# Redesigning a nanobody against a DUF952 domain-containing protein

The target, a DUF952 domain-containing protein from Parvularcula marina: MSPFREGYLYRLCCPAQWDGLRKCEHVPYSPDDAHDGFFHMSTPVQVLETAAKHYAMHPKLVAIGCPDSAPGELLKWEPSRGGALFPHVYGDVLTEWFDHLVPLIKQADGYVPVPGAEENI

The starting nanobody (numbered sequentially, not by an antibody scheme): QVQLQESGGGLVQAGGSLRLSCVASGRTLADDVVVWFRQAPGKERKFVAAIFDSLNFYAESVKGRFTISRDNAKNTVHLQMNSLKPEDTAVYYCHSDDDEGGEDYWGKGTQVTVSS

Predicted complex (target, then binder):
């Protein structure tokens, strides 16, 4: 049973990044976000593939989640490479939006959630 | 050869406390994902708590009562269990997962019995 929630959007970071930013008002843009001009997020069905393709050097990840209503009008659904629509946030991303935490561990060819370990924050 | 050994279980009255320990030999736990599970008689094994780098995760049924911690100098993970209830009665298992995605390891379990 997937711990990822319908109607939620997820952002991947390593545990140390979350530990640091959870006391900040804003979630900082990554260099890729700054280059592209928007904050990248993933849907429940996209997040594990995103982890495997773009975060493979991290032994541990955390997916932080917010309701898809939280960004409001800042949220746009836009094609990425491969043609699928991805959620992009144009503007400031508030740490208070995020109320769900899913720890992920690396396996041979991807990531899986730690069984039973999820957090409402 | 990697071995995990749980200790600290026993019989305690409701409202009491126990502290479980999981000690590893043959492997350092410092970077592992370490999880406590419990299994009541005739039930499936259920998640209790996990230590994940600087983050800790808890099942809702134990949040606020149980605390997971790591002592890297002793290669040990602890589960401090306070305000115990009869529903906490189970065999408690320590599980360690290699953060490189290779191997996982289980202890043999320690019995916790909470009498009303």
């Amino acid at each position: 049973m997937s711990p990822f929630r319908e109607g939620y959007l997820y952002r991947l970071c390593c545990p140390a990044q979350w530990d640091g930013l959870r006391k900040c008002e804003h979630v900082p843009y990554s260099p890729d976000d700054a280059h592209d001009g928007f904050f990248h997020m993933s849907t429940p069905v996209q997040v594990l593939e995103t982890a495997a393709k773009h975060y493979a050097m991290h032994p541990k990840l955390v997916a932080i989640g917010c309701p898809d209503s939280a960004p409001g009008e800042l949220l746009k659904w836009e094609p990425s490479r491969g043609g699928a629509l991805f959620p992009h946030v144009y503007g400031d991303v508030l740490t208070e939006w995020f109320d769900h935490l899913v720890p992920l561990i690396k396996q041979a060819d991807g990531y899986v959630p730690v069984p039973g370990a999820e957090e409402n924050i | 050869q990697v071995q995990l050994q749980e200790s600290g279980g026993g019989l305690v009255q409701a409202g009491g406390s126990l502290r479980l320990s999981c000690v590893a030999s043959g492997r350092t736990l410092a970077d592992d994902v370490v999880v406590w599970f419990r299994q009541a008689p005739g039930k499936e094994r259920k998640f209790v708590a996990a230590i994940f780098d600087s983050l800790n995760f808890y099942a809702e049924s134990v949040k606020g009562r149980f605390t997971i911690s790591r002592d890297n100098a002793k290669n040990t993970v602890h589960l401090q269990m306070n305000s115990l209830k009869p529903e906490d009665t189970a065999v408690y298992y320590c599980h360690s997962d290699d953060d490189e995605g290779g191997e996982d390891y289980w202890g043999k379990g320690t019995q916790v019995t909470v009498s009303s």

All structures and binding effects described here were computed, and none was measured.

1. The first variant, F52L/D53S/F57E/Y58F, ranked far lower than the starting design and could not be reliably placed on the target. In the starting binder, F52 lay against a largely nonpolar target patch including P15, V62 and P103, D53 formed a salt bridge with the target's K60, and F57 rested on its L101, P103 and A117 to E119. All were lost together, so no single replacement could be blamed.

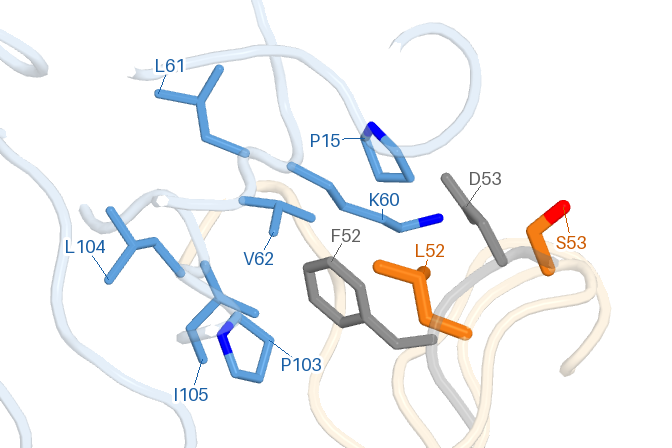
F52L and D53S laid onto the earlier pose near target P15, K60 and P103, with old side chains gray, new ones orange and target residues blue. Here and below, any dashes link polar atoms that lie close in one sampled model; the description keeps to bonds found in a majority of the models.

2. With D53Q/L55Y/Y58K/E100W, the modelled interaction got much weaker, and no dependable pose emerged. Glutamine lacked the charge that had paired with target K60, and tyrosine put a larger ring where the binder's L55 had met target P15 and W18. Either might have mattered, as might the replacements at the lightly engaged positions 58 and 100.

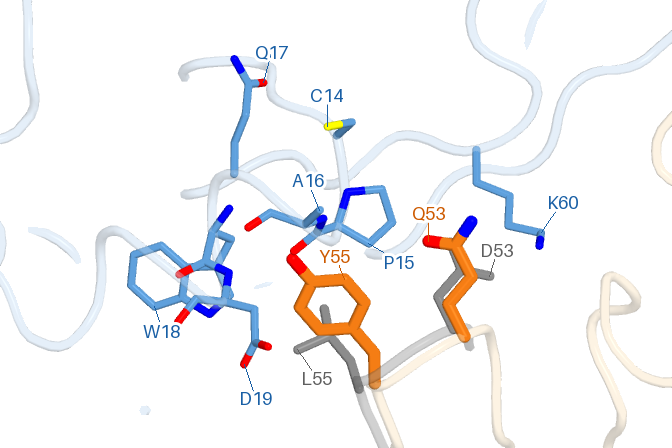
L55Y and D53Q laid onto the earlier pose, by target P15, W18, D19 and K60.

3. N56T, made alone in CDR2, underperformed the starting design in silico. Asparagine and threonine both only grazed the target's E119, so the contacts did not explain the drop.

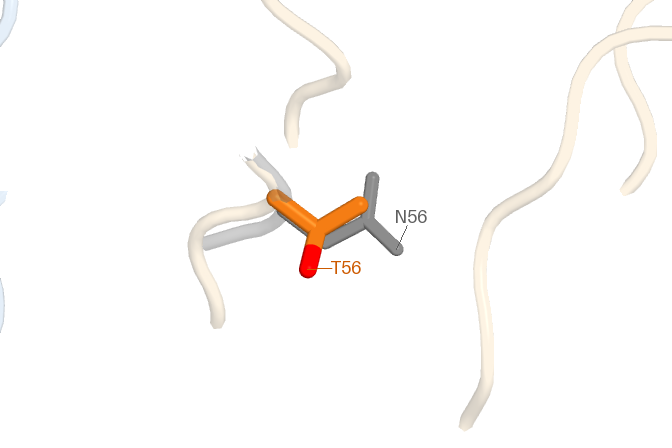
N56T, with no target residue close enough to be drawn.

4. F57A ranked far lower, leaving the binder's placement uncertain. Alanine removed the ring that had covered target L101 and P103 and reached A117 to E119. A methyl group was probably too small to fill that space.

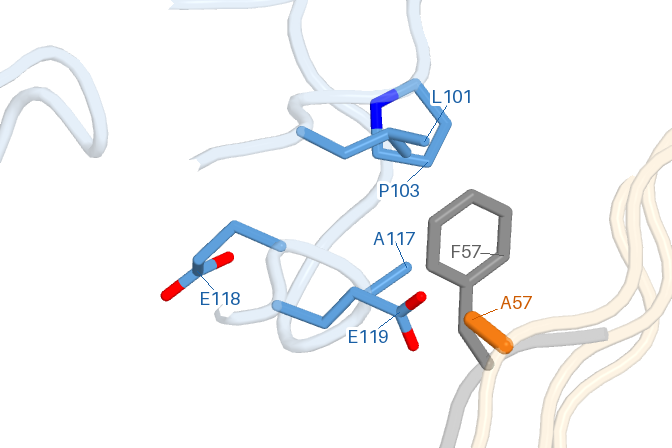
F57A beside target L101, P103 and A117 to E119.

5. The modelled interaction was much weaker for D53E/S54R/G101F, which had no trustworthy pose. The binder's S54 had hydrogen-bonded to target D19, while its G101 had skimmed target K106 to A108. Both small residues became bulky as the acid facing target K60 grew longer, so crowding was a possible cause.

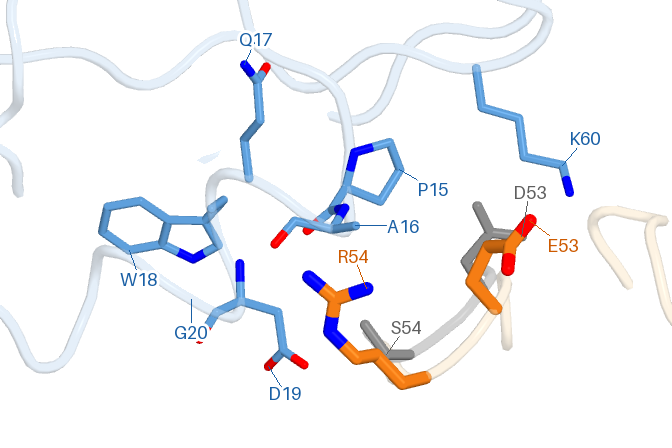
D53E and S54R laid onto the earlier pose, near target P15, D19 and K60.

6. V33Y underperformed by a wide margin in silico, and the complex could not be modelled with confidence. This CDR1 valine had sat against the target's K60 and I105, where there was probably too little room for a tyrosine ring.

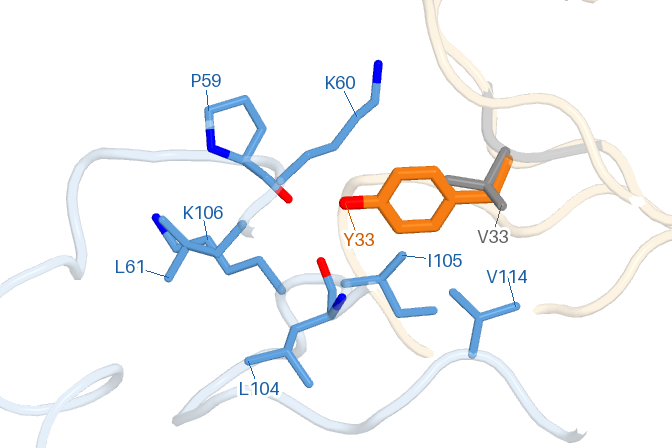
V33Y laid onto the earlier pose, among target K60, I105 and V114.

7. D97Y ranked far higher than the starting design and became the running best. This CDR3 position touched target I105 both before and after, but it now offered that hydrocarbon side chain an aromatic ring in place of a charge, which was likely a better match. The binder's framework residue F37 also gained contact with target P115.

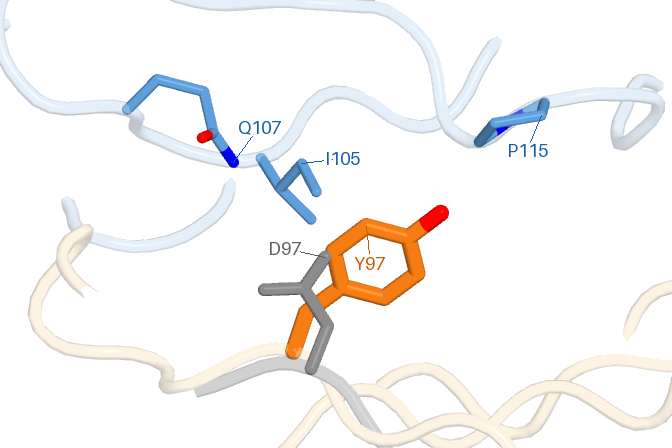
D97Y next to target I105, Q107 and P115.

8. Against the new running best, D53E/L55R/D99S ranked far lower. The binder's E53 kept the salt bridge to target K60, and S99 settled against target P59 and K60. R55 exchanged leucine's nonpolar contacts with target P15 and W18 for salt bridges to D19 and E119, but came close to the like-charged R22. The binder's F52 also lost target L61 and L104. The new charge pairs apparently did not make up for these costs.

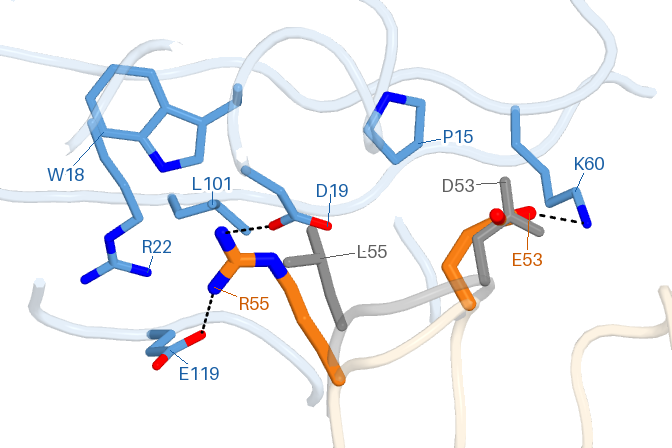
L55R and D53E with target W18, D19, R22, K60 and E119.

9. F57R made the modelled interaction much weaker and gave no reliable pose. The target's acidic E118 and E119 might have seemed good partners for arginine, but the phenylalanine had also covered its L101 and P103. A flexible, charged side chain was probably a poor substitute there.

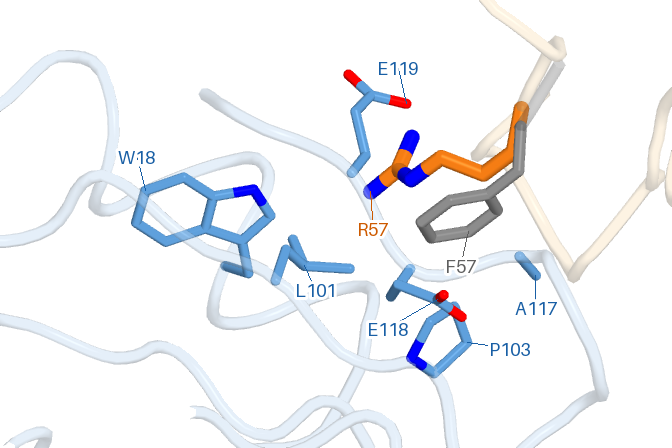
F57R near target L101, P103, E118 and E119.

10. F52L/L55Y/D99W underperformed the running best in silico. The binder's Y55 kept target P15 and W18, reached L101 and added hydrogen bonds to P15 and D19, while W99 leaned on target P59. L52, however, held only target P15 and K60, giving up L61, V62, P103, L104 and V114. That loss may have outweighed the gains, though the replacements were not tested separately.

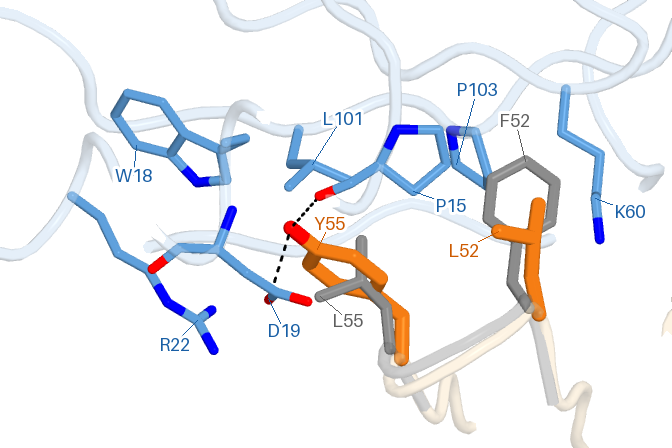
F52L and L55Y by target P15, W18, D19 and K60.

11. V33M/L55E/G101H ranked far lower, and the binder adopted a different pose. Its residue 33 moved from target K60 and I105 to V114 and P115, residue 55 left target P15 and W18 for P59, and H101 found no steady partner. A longer side chain at 33, or an acid near the target's D19, could have disfavored the original arrangement.

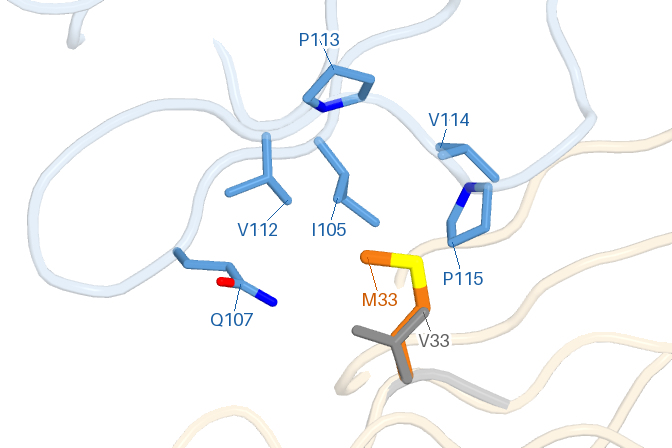
V33M, with the old binder laid onto the new pose, near target I105, V114 and P115.

12. The modelled interaction got weaker with Y97K. Lysine still reached target I105, but the binder's F37 lost the contact with target P115 that had arrived with the tyrosine. Both charged residues tried at 97 thus trailed tyrosine, suggesting that the site preferred a broad, uncharged side chain.

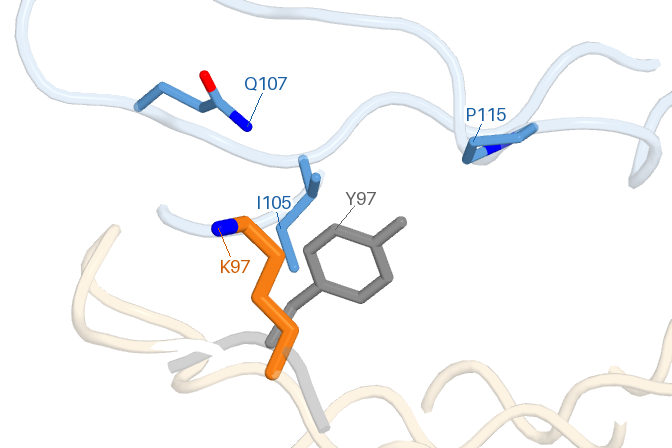
Y97K alongside target I105, Q107 and P115.

13. F52M/D98E/D104Q outperformed the running best in silico and replaced it. The binder's M52 touched less of the target than phenylalanine had, but retained P15, K60 and P103, the last of which leucine had lost in variant 10. E98 and Q104 made only glancing contact with target I105 and Q107, respectively. Elsewhere, the binder's L55 reached target D19 and its K63 hydrogen-bonded to the backbone of target N120, while F57 drew away from E118 and E119. No single replacement could be credited.

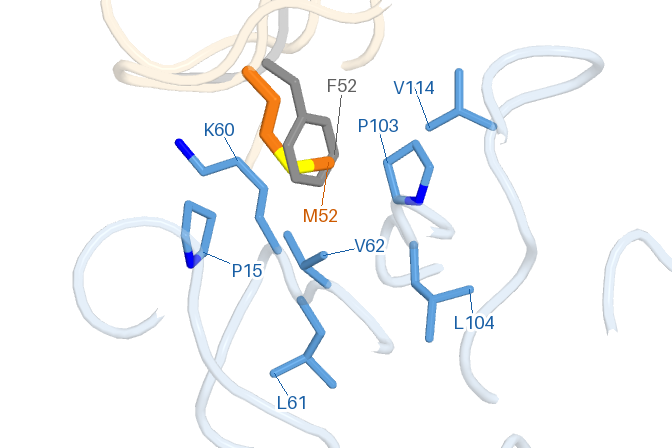
F52M with target P15, K60, V62 and P103.

14. L29I/N56T/G102L ranked about level with the running best and was not kept. Binder position 29 stayed clear of the target, and 56 still only brushed target E119. L102 lay against target Q107 and A108, where glycine had offered little, and the binder's D99 gained a salt bridge to target K60, although D53 lost some contact there. Since N56T had ranked lower alone, it may have masked a benefit.

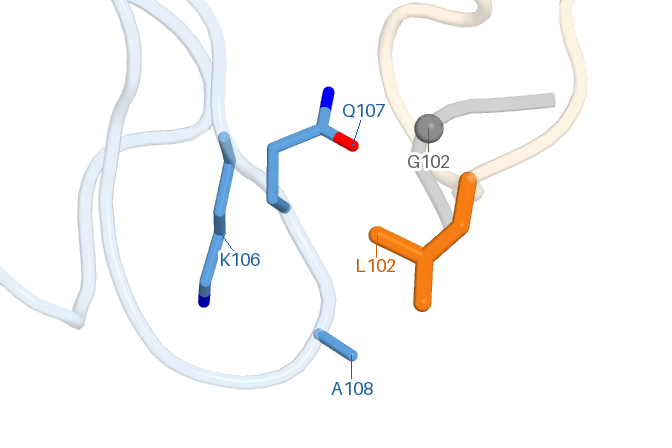
G102L beside target K106, Q107 and A108.

15. D53S/F57L/Y97M left the modelled interaction much weaker. The binder's S53 lost the salt bridge to target K60, and L57 touched target P103 and E119 but no longer L101. M97 spread across target I105, V114 and P115, and D99 paired with K60, yet these gains seemingly could not offset the losses in CDR2.

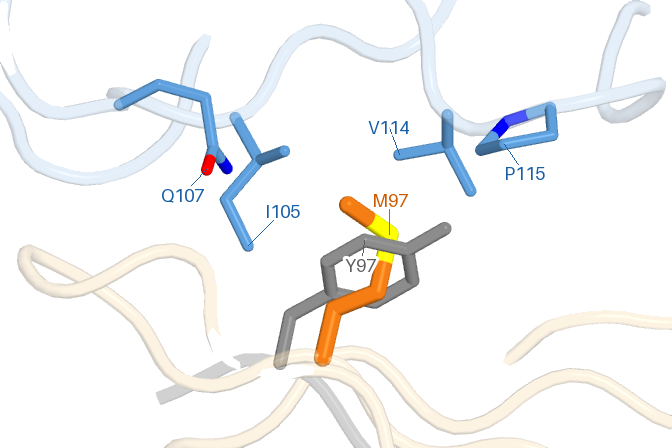
Y97M near target I105, V114 and P115.

16. V33T/V34M/S54A/G102L ranked higher and became the running best. The binder's T33 touched target K60 and I105 more lightly than valine had, M34 had no steady target contact, and A54 gave up the hydrogen bond to target D19. Meanwhile L102 again met target Q107 and A108, the binder's V35 and Y97 both reached target V114, and the backbone of Y58 hydrogen-bonded to target E119. The added nonpolar contact may have helped, but the improvement belonged to the group as a whole.

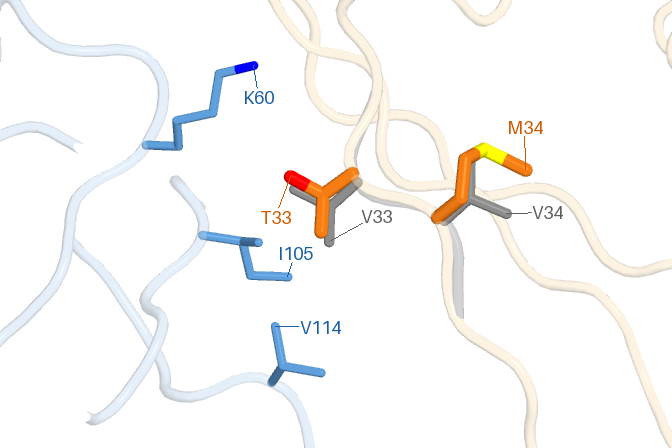
V33T and V34M with target K60, I105 and V114.

17. D53N/L55A/Y58V fell far below the running best in the ranking, with no convincing pose. Asparagine removed the charge facing target K60, and alanine removed most of the side chain covering target P15, W18 and D19. The binder's Y58 had bonded to target E119 through its backbone, so the effect of valine there was harder to judge.

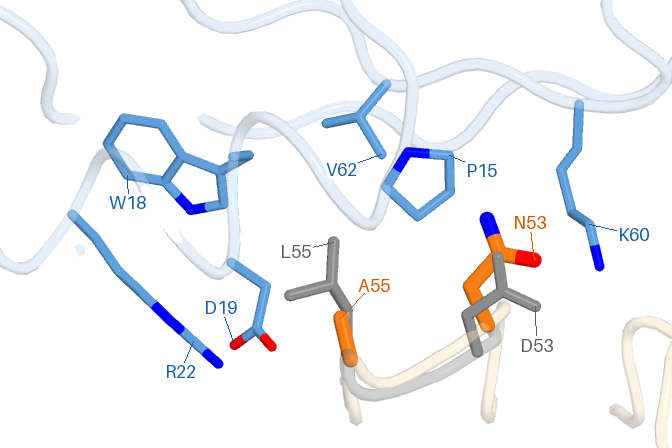
L55A and D53N laid onto the earlier pose, near target P15, W18, D19 and K60.

18. In silico, D53S/F57L/Y97F/D99S underperformed heavily. The binder's D53 and D99 had both formed salt bridges with target K60, and the serines left only a hydrogen bond from S53. L57 kept just target P103, and F97 held target I105 but lost V114. Removing the acids around K60 was a plausible cause, though the thinner nonpolar contacts could also have contributed.

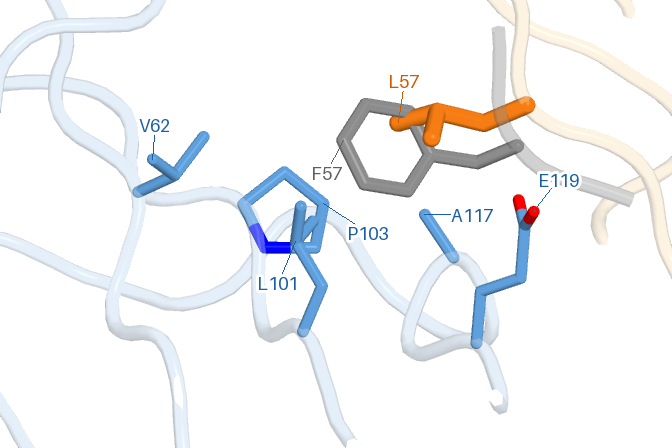
F57L by target L101, P103 and E119.

19. F57H left the modelled interaction about unchanged, and the running best stayed in place. Histidine lost target L101 but remained against P103 and hydrogen-bonded to E119, while the binder's V35 lost target V114. Set beside alanine and arginine, this suggested that a flat ring was what mattered at 57, and that it could be partly polar.

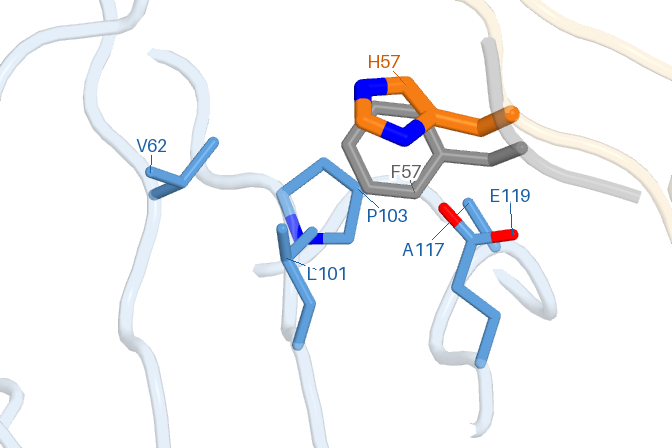
F57H near target L101, P103 and E119.

The best design overall was variant 16, which ranked far higher than the start and had a confidently predicted interface. It carried V33T/V34M/F52M/S54A/D97Y/D98E/G102L/D104Q.

Its sequence: QVQLQESGGGLVQAGGSLRLSCVASGRTLADDTMVWFRQAPGKERKFVAAIMDALNFYAESVKGRFTISRDNAKNTVHLQMNSLKPEDTAVYYCHSYEDEGLEQYWGKGTQVTVSS

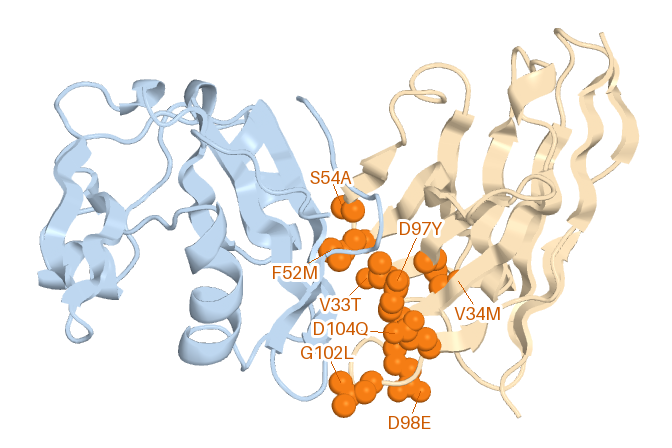
The final complex, with the target pale blue, the binder pale orange and side chains that differ from the start as orange spheres.

The predictions favored a binder that covered the target's nonpolar patches and supplied acids to its K60. The clearest evidence came from single replacements: tyrosine at binder position 97 against target I105, and a ring, phenylalanine or histidine, at 57 against target P103. Position 33 appeared to need a compact residue such as valine or threonine.

Less directly, the predictions favored aspartate at binder position 53 facing target K60, leucine at 55 over target P15 and W18, and methionine or phenylalanine at 52 reaching target P103. Every variant that replaced D53 or L55 ranked lower, though always with other changes present. The binder's D31 backbone and D99 also engaged target K60, and L102 covered target Q107 and A108. Its V35, F37 and F47 lined the target's V114 to A117, while Y58 and K63 held E119.

The predictions disfavored a charge at 97, alanine or arginine at 57, tyrosine at 33 and, on its own, threonine at 56. They also argued against trading the nonpolar contacts at 55 for a charged side chain, even one that formed new salt bridges.